Mutating a minibinder against a thioesterase domain

A phenylalanine sits on a helix of the target, with aliphatic side chains around it and a loop just beyond that offers backbone groups for hydrogen bonding. The target is a thioesterase domain-containing protein from the Terrabacteria group, possibly a single domain of it, and the binder has 87 residues. Every structure and binding effect here is computed rather than measured.

Target sequence: MPFAVKSGIELVSATPGEVVGRLAWSEDLTTADHIMHGGALTTLADSVGAVSAFLNIPSGAARVTTASNAVYARQVRRGVVTAAARPLHVGRKTILVSIDLTDDDGRLVSQVTQSHAVVGDSGF

Starting binder: SFDEEFLKKAAKAMLKPFQEAIASGNFSFKNMREAVKKLIEEHLDELREIFEEVNKEHGHESFEDLDLEEFAKALEEKLLNAMFGHQ

In silico complex, binder last:
Amino acid sequence: MPFAVKSGIELVSATPGEVVGRLAWSEDLTTADHIMHGGALTTLADSVGAVSAFLNIPSGAARVTTASNAVYARQVRRGVVTAAARPLHVGRKTILVSIDLTDDDGRLVSQVTQSHAVVGDSGF
Amino acid sequence: SFDEEFLKKAAKAMLKPFQEAIASGNFSFKNMREAVKKLIEEHLDELREIFEEVNKEHGHESFEDLDLEEFAKALEEKLLNAMFGHQ
């Protein structure tokens, strides 16, 4: 069972142009100060980013995350974080994905940019 | 405990249907196993052909004798690795 499923991440919608996921604040995902762990936010971003890249590769190809850079703007102390992943560039060998994480008020929590390599064989 | 060659070929064949299922909204992390079972049921003829090719000199097992739950679990693991794998 992927860690994303056990963490409570919900995939709300998924198209090649946009993948939306949600993760609710819970005490199991927080610091001692009741702030959602950065690791939980990273897992949410990684999940929707991977799905976004996966939906933009040719059939039979695979994707591998090669870089992920996150900046954090706000802490989350309650409610739901929404992540929206959108491709910035879909090339033959490289897919760049932007993931915006927002809180219930629509304020930016984190911005993540990911690079994915497209490999010809799925690794099977 | 399935033949690894069979599982690899089955997973490769299901990648496109898996992408299409995700994009159509017939997929969520909570219903992954059921989504994979549906993929299996929708592609039985192709999966049977792959099974028979891999096992052509072994007459003891039939594709229809496979435990669907165990097959879906093994196939799910391969598909998830293709989607979430990284260097």
């Amino acid at each position: 069972m992927p860690f994303a499923v056990k963490s409570g991440i919900e995939l709300v919608s998924a198209t090649p142009g946009e993948v939306v996921g949600r993760l609710a604040w819970s005490e199991d995902l927080t610091t001692a100060d009741h702030i959602m762990h950065g690791g939980a936010l990273t897992t949410l971003a990684d999940s929707v980013g991977a799905v976004s890249a996966f939906l933009n590769i040719p059939s039979g190809a695979a994707r591998v995350t090669t870089a992920s850079n996150a900046v954090y703007a706000r802490q989350v102390r309650r409610g739901v974080v929404t992540a929206a992943a959108r491709p910035l560039h879909v090339g033959r060998k490289t897919i760049l994905v932007s993931i915006d994480l927002t809180d219930d008020d629509g304020r930016l929590v984190s911005q993540v940019t990911q690079s994915h390599a497209v490999v010809g064989d799925s690794g099977f | 405990s399935f033949d690894e060659e069979f599982l690899k070929k089955a997973a490769k064949a299901m990648l496109k249907p898996f992408q299409e299922a995700i994009a159509s909204g017939n997929f969520s992390f909570k219903n992954m196993r059921e989504a994979v079972k549906k993929l299996i049921e929708e592609h039985l003829d192709e999966l049977r052909e792959i099974f028979e090719e891999v096992n052509k000199e072994h007459g003891h097992e039939s594709f229809e004798d496979l435990d669907l739950e165990e097959f879906a679990k093994a196939l799910e693991e391969k598909l998830l690795n293709a989607m979430f794998g990284h260097q």

At the start, binder helix 1 lays L15, F18, Q19 and I22 against that phenylalanine, target F54. The following loop brings F27 and F29 to target L11, and helix 3 sets M83 and F84 on target V51. Each design is made from the current lead, the best so far, and compared with it.

Design 1. Problem: I would be grateful to learn whether K8->E + A13->K + F29->L + M83->L is expected to keep, gain or lose binding. Solution: Likely to lose binding. In the current lead, binder K8 lies on target F124, F29 on target V5, I9 and L11, and M83 on target V51 and F54, while A13 has no steady partner. The variant cannot be placed reliably. The leucines may fit less well, but no mutation can be singled out.

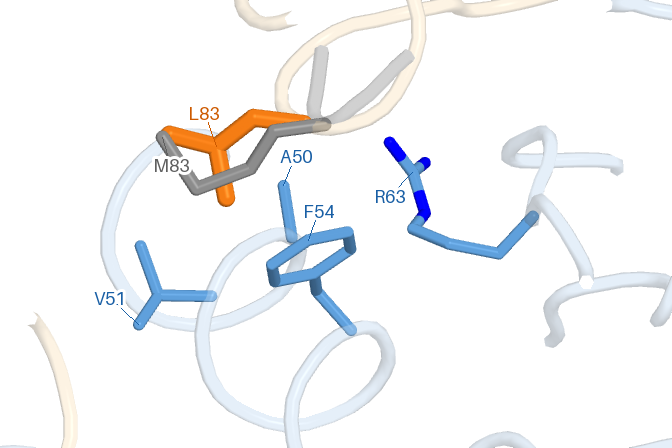
Binder M83->L beside target A50, V51, F54 and R63, with the old side chain gray, the new one orange and target residues blue. These views use one predicted model apiece and draw its polar contacts as dashes; the text counts only contacts that most of the models share.

Design 2. Problem: Is K8->I + F29->L + A82->D likely to be harmful to binding? Solution: Yes, it is predicted to be very harmful. Binder K8 and A82 both rest on target F124 beforehand, and no dependable pose emerges afterward. A carboxylate beside that ring could be costly, as could a smaller side chain at binder position 29.

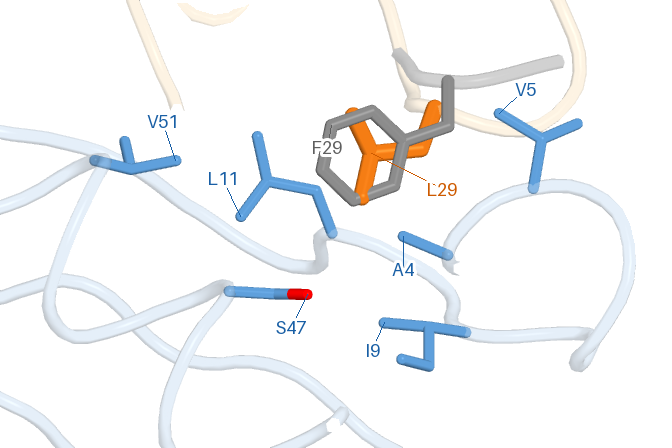
Binder F29->L with target V5, I9, L11 and their neighbours.

Design 3. Problem: I'd welcome your opinion on whether I22->F pushes affinity up or down. Solution: Down, by prediction. On binder helix 1, isoleucine touches target F54 and L55, whereas phenylalanine touches L11 and L55. The larger ring seems to reach a new partner at the expense of F54.

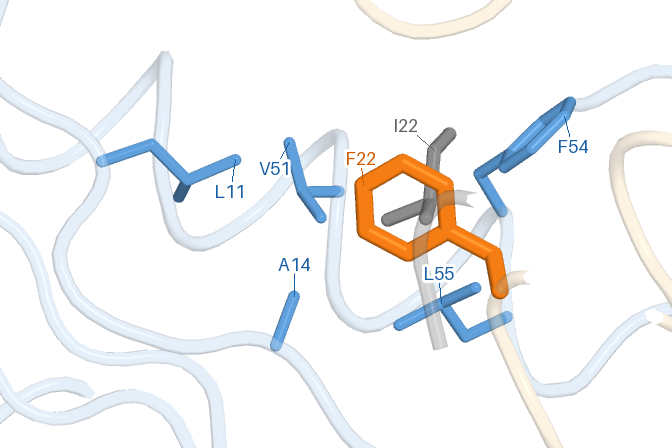
Binder I22->F among target L11, F54 and L55.

Design 4. Problem: Is K16->Q + F27->I + A82->L + H86->F expected to keep, gain or lose binding? Solution: Likely to lose it. Beforehand, binder K16, F27 and A82 meet target S59, L11 and F124 respectively, and H86 in the binder's tail grazes target V64 and T65. The variant's placement is too uncertain for contacts to explain the loss.

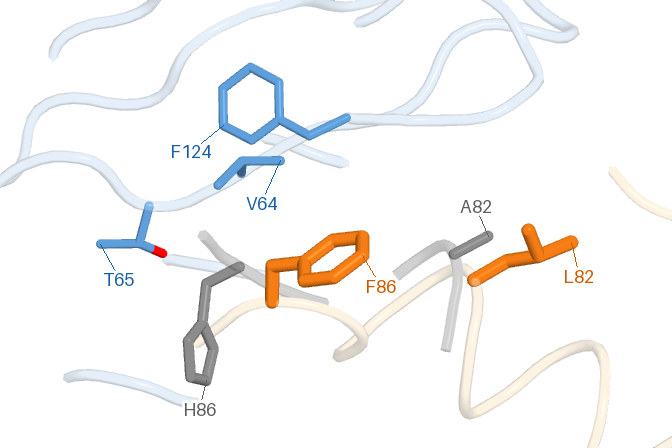
Binder A82->L + H86->F near target V64, T65 and F124.

Design 5. Problem: Is K16->G + E77->D + F84->L likely to be harmful to binding? Solution: No, likely beneficial. Binder G16 only brushes target S59, where lysine packed, and L84 sits more lightly than phenylalanine on target S47, A50 and V51. Binder position 77 has no steady contact either way. Elsewhere, binder A82 and G85 gain backbone-to-backbone hydrogen bonds with target R63 and T65, and binder H86 bonds to target D46. Less bulk may let the end of helix 3 and the tail settle, though no single mutation earns the credit. All three are carried forward.

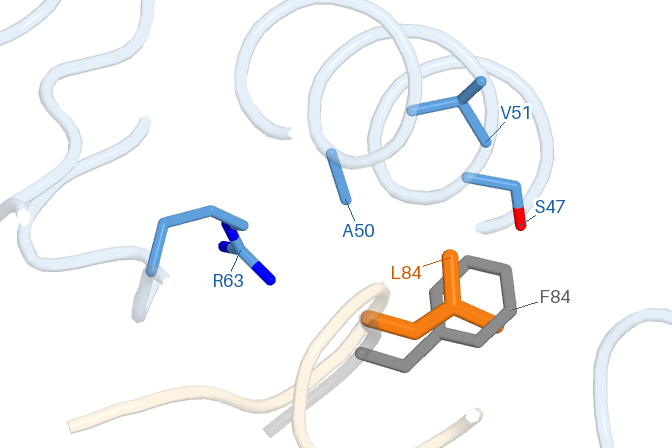
Binder F84->L beside target S47, A50, V51 and R63.

Design 6. Problem: Does L15->M + F18->M + K78->F + Q87->W push affinity up or down? Solution: Down, as modelled. Binder M15 keeps target F54 and F124 but loses G60, while M18 and F78 only skim target F54 and F124, where their predecessors packed. Binder W87 keeps target V64 but gives up T66 and a backbone bond to T65. Thinner cover on target F54 is one plausible cause.

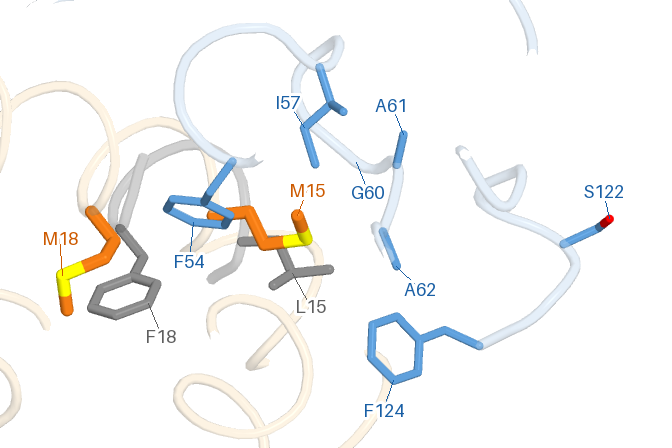
Binder L15->M + F18->M around target F54, G60 and F124.

Design 7. Problem: I would be grateful to learn whether Q19->K is expected to keep, gain or lose binding. Solution: Likely to keep it. Like glutamine, lysine on binder helix 1 lies against target F54 and hydrogen bonds to the backbone of F54 and I57. It also bonds to target P58 and touches L55, which binder I22 releases. Either long hydrogen bond donor seems to serve, and the current lead stays.

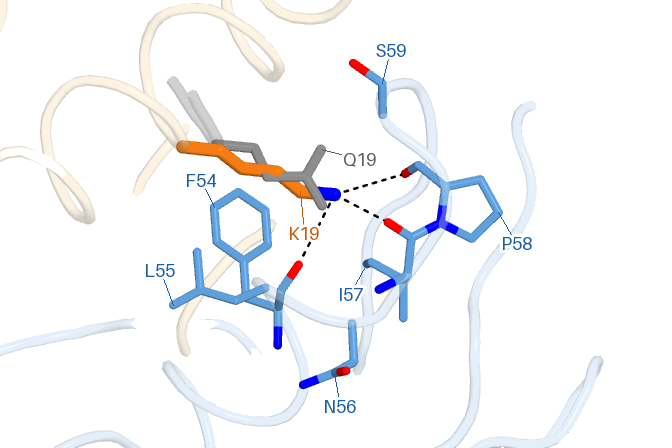
Binder Q19->K along target F54 to S59.

Design 8. Problem: Is K12->N + Q19->L + F29->Y + H86->S likely to be harmful to binding? Solution: Yes, a large loss is predicted. In the current lead, binder K12 forms a salt bridge with target D121, Q19 bonds to the target backbone, and H86 bonds to target D46. The variant has no trustworthy pose. Leucine's side chain cannot hydrogen bond, and tyrosine brings a hydroxyl toward nonpolar target V5 and L11, so either could contribute.

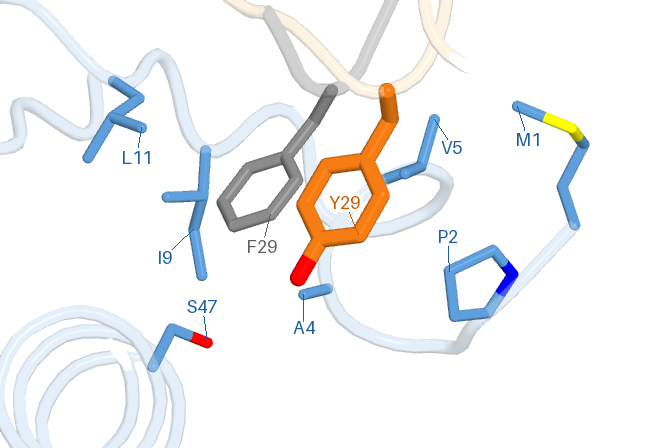
Binder F29->Y near target V5, I9 and L11, with the variant laid onto the earlier design's pose.

Design 9. Problem: I'd welcome your opinion on whether H86->N pushes affinity up or down. Solution: Neither direction, the prediction suggests. Asparagine loses the histidine's bond to target D46 and its packing on T65, and the binder's backbone pairing with target R63 and T65 goes too. The contacts do not explain the tie, but it hints that these bonds are dispensable. The current lead is unchanged.

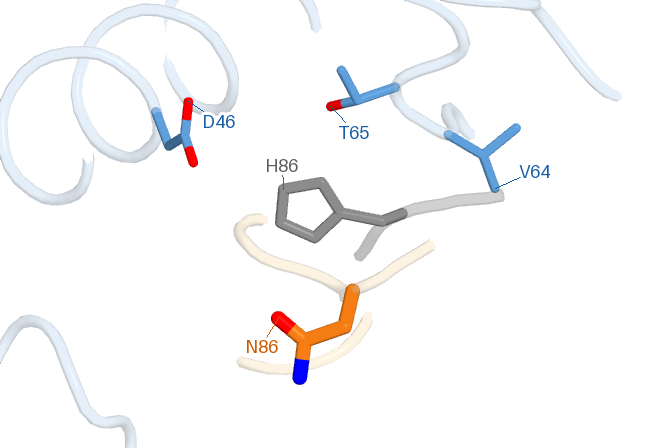
Binder H86->N near target D46, V64 and T65.

Design 10. Problem: Is Q19->V expected to keep, gain or lose binding? Solution: Likely to lose binding. Valine still touches target F54, but its short nonpolar side chain cannot bond to the backbone of F54 and I57. The binder shifts, and its K12 loses the salt bridge to target D121. Packing alone appears insufficient at this position.

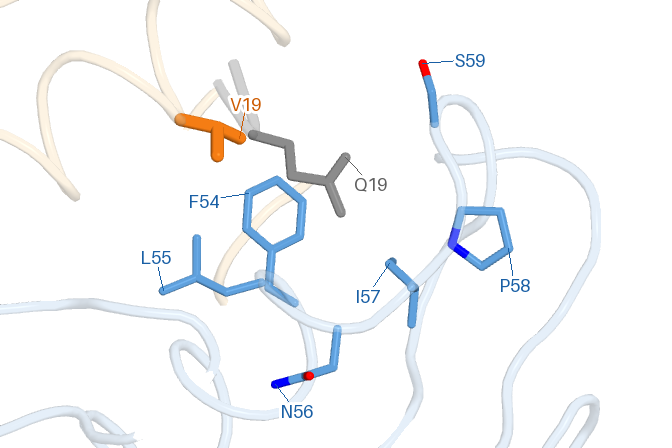
Binder Q19->V beside target F54, I57 and neighbouring residues.

Design 11. Problem: Is K8->E + I22->L + M83->L likely to be harmful to binding? Solution: Yes, likely harmful. Binder E8 nearly lets go of target F124, and L22 retains target F54 but not L55. Binder L83 preserves methionine's packing on target V51 and F54 and its backbone bond to R63, although binder A82 and G85 lose their bonds to that arginine. The cost may be spread over several looser contacts.

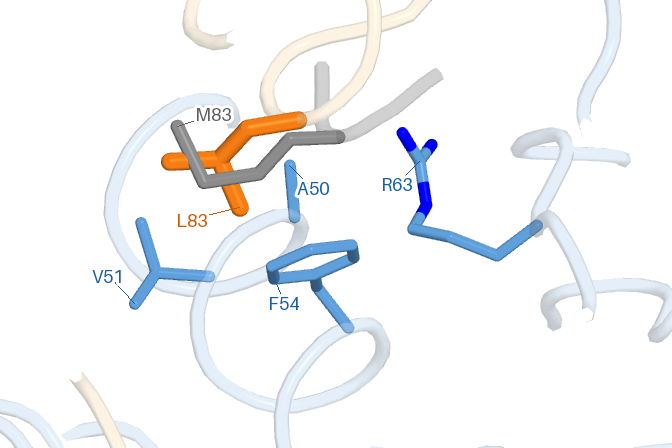
Binder M83->L with target A50, V51, F54 and R63.

Design 12. Problem: Does G16->K + Q19->K + L84->F push affinity up or down? Solution: Neither, as computed. Binder F84 restores packing on target S47, A50 and V51, K19 maintains glutamine's bonds to the target backbone, and K16 only grazes target S59. Losses elsewhere, including the salt bridge to target D121, may offset the added packing. These mutations are set aside.

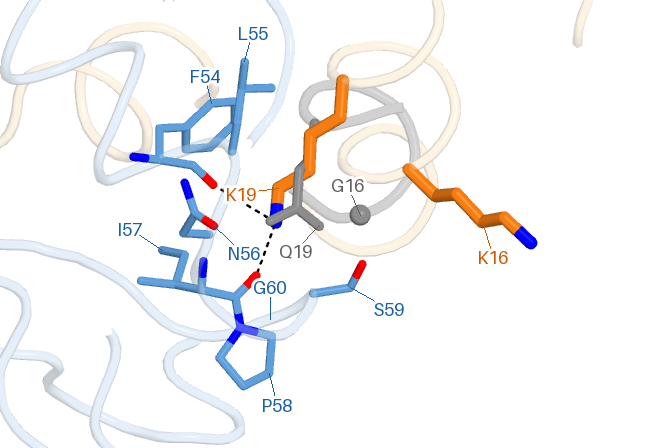
Binder Q19->K + G16->K along target F54 to G60.

Design 13. Problem: I would be grateful to learn whether A23->V is expected to keep, gain or lose binding. Solution: Likely to gain binding. Alanine on binder helix 1 hardly reaches target L55, whereas valine packs against it. The extra methyl groups probably fill a gap and bury more nonpolar surface. This design becomes the current lead.

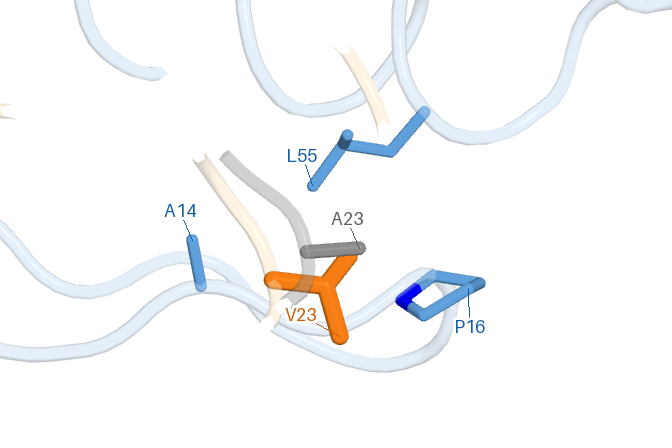
Binder A23->V near target A14, P16 and L55.

Design 14. Problem: Is L15->E + G16->K + Q19->K likely to be harmful to binding? Solution: No, likely neutral. Binder E15 stays on target F54 and F124, exchanging leucine's packing on target G60 and A61 for a hydrogen bond to the G60 backbone. Binder K16 remains marginal, and K19 matches glutamine's contacts. Binder A82 and G85 lose bonds to target R63, perhaps cancelling any benefit, and the current lead stands.

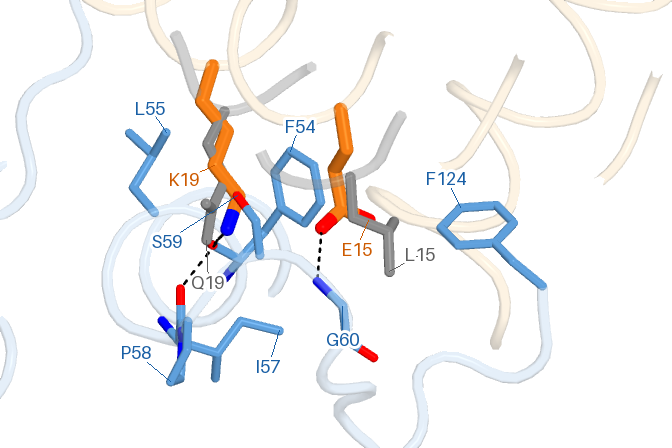
Binder Q19->K + L15->E with target F54, I57, G60 and F124.

Design 15. Problem: I'd welcome your opinion on whether L15->E + Q19->K + N81->E + H86->E pushes affinity up or down. Solution: Up, by prediction. Binder E15 trades packing for a bond to the backbone of target G60, and K19 keeps glutamine's contacts. Neither E81 nor E86 of the binder holds a steady partner, so the bond to target D46 disappears. Binder M32, on helix 2, now meets target V5, and binder L84 meets target P2 and S47, while binder F27 leaves target L11. Comparison with design 14 points toward E81 and E86, but position 16 also differs, so the cause is unresolved. All four mutations are carried forward.

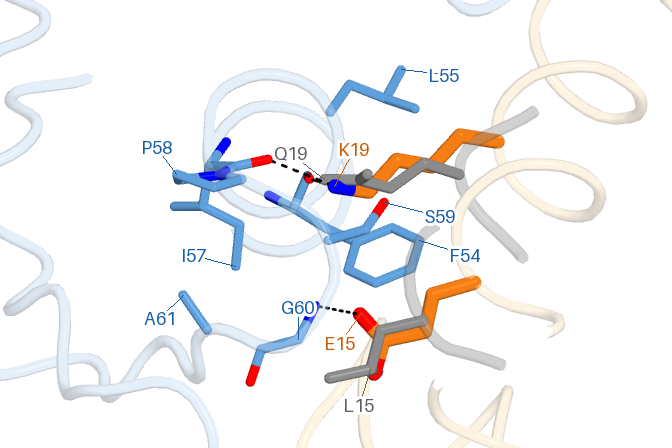
Binder Q19->K + L15->E with target F54, I57, G60 and A61.

Design 16. Problem: Is V23->L + M32->L + M83->E + Q87->F expected to keep, gain or lose binding? Solution: Likely to lose a great deal. Beforehand, binder V23 and M32 lie on target L55 and V5, and binder Q87 bonds to the backbone of target A4. No reliable pose results. Putting a charge where binder M83 covers target V51 and F54 is a plausible cause, though it is not isolated.

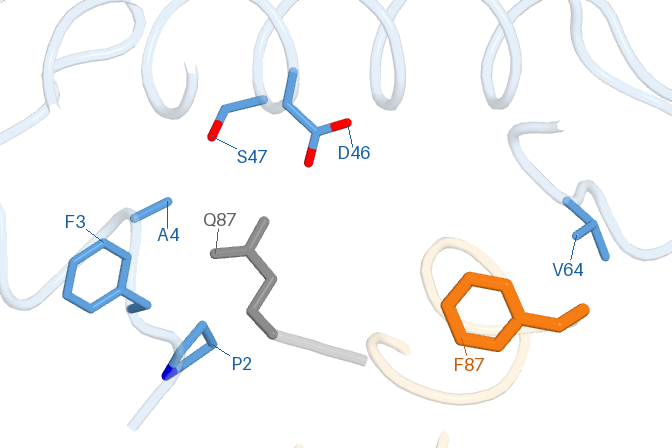
Binder Q87->F near target P2, F3, A4 and D46, with the variant laid onto the earlier design's pose.

Design 17. Problem: Is K19->G likely to be harmful to binding? Solution: Yes, likely harmful. Glycine removes the hydrogen bonds to target F54 and I57 and most of the packing on F54 and L55. Binder I22 also slips off target F54. As with valine, the loss suggests that this position needs both reach and a donor.

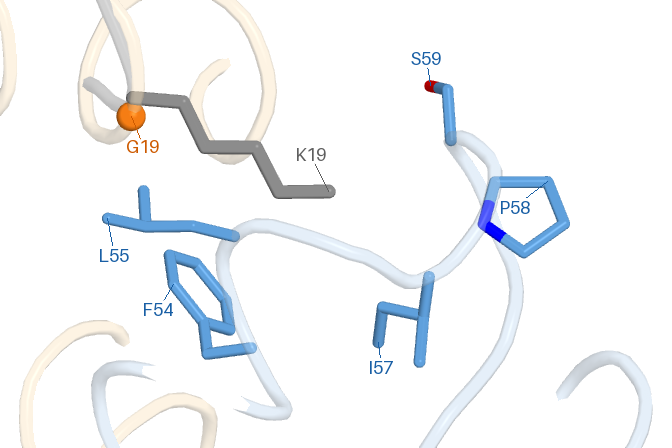
Binder K19->G beside target F54, L55 and I57.

Design 18. Problem: Does G16->N + F29->V + A82->I push affinity up or down? Solution: Far down, as modelled. Binder N16 gains packing on target S59 and a bond to G60, while I82, like alanine, makes only glancing contact. Binder V29 keeps target L11 and reaches S13 but abandons V5 and I9. The pose shifts, taking binder F18 and I22 off target F54 and binder M32 off target V5. The lost hydrophobic packing probably outweighs the new contacts.

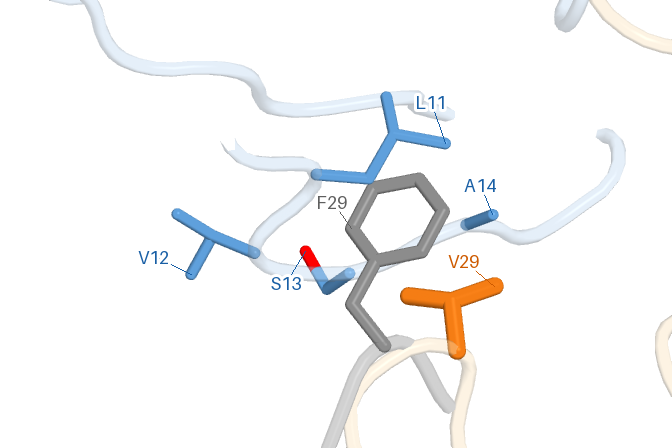
Binder F29->V near target L11 to A14, with the old binder laid onto the new pose.

The best overall is design 15, predicted to bind far better than the start, with a confidently modelled interface. It carries L15->E + K16->G + Q19->K + A23->V + E77->D + N81->E + F84->L + H86->E.

Final binder: SFDEEFLKKAAKAMEGPFKEAIVSGNFSFKNMREAVKKLIEEHLDELREIFEEVNKEHGHESFEDLDLEEFAKALEDKLLEAMLGEQ

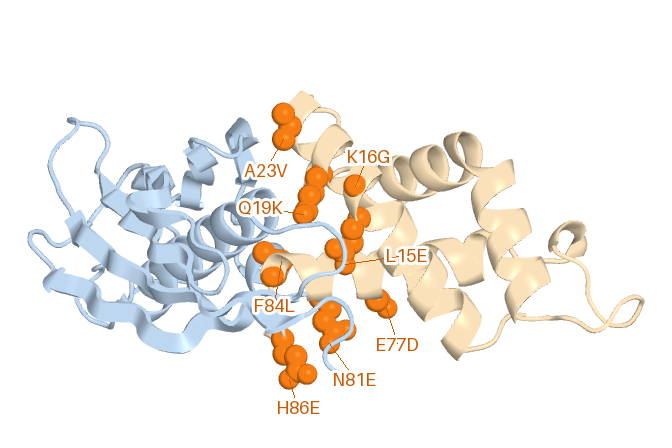
The final complex, with the target pale blue, the binder pale orange and side chains that differ from the start as orange spheres.

The predictions favor a binder that covers target V51, F54 and L55 with well-fitted hydrophobic side chains, here F18, I22, V23 and M83. Size matters in both directions, since valine beats alanine at binder position 23 but phenylalanine trails isoleucine at 22. At binder position 19 they favor a long donor, glutamine or lysine, that lies across target F54 and bonds to the backbone of F54 and I57. Valine and glycine are best avoided there.

Evidence from combined mutations is less direct, but it favors keeping binder F29 on target V5, I9 and L11, alanine at binder position 82, and methionine at 83, where a charge looks especially risky. Binder position 15 accepts leucine or glutamate, and 84 accepts leucine or phenylalanine. The predictions allow the tail's hydrogen bonds to be traded, and they disfavor giving up packing around target F54 for contacts at the rim.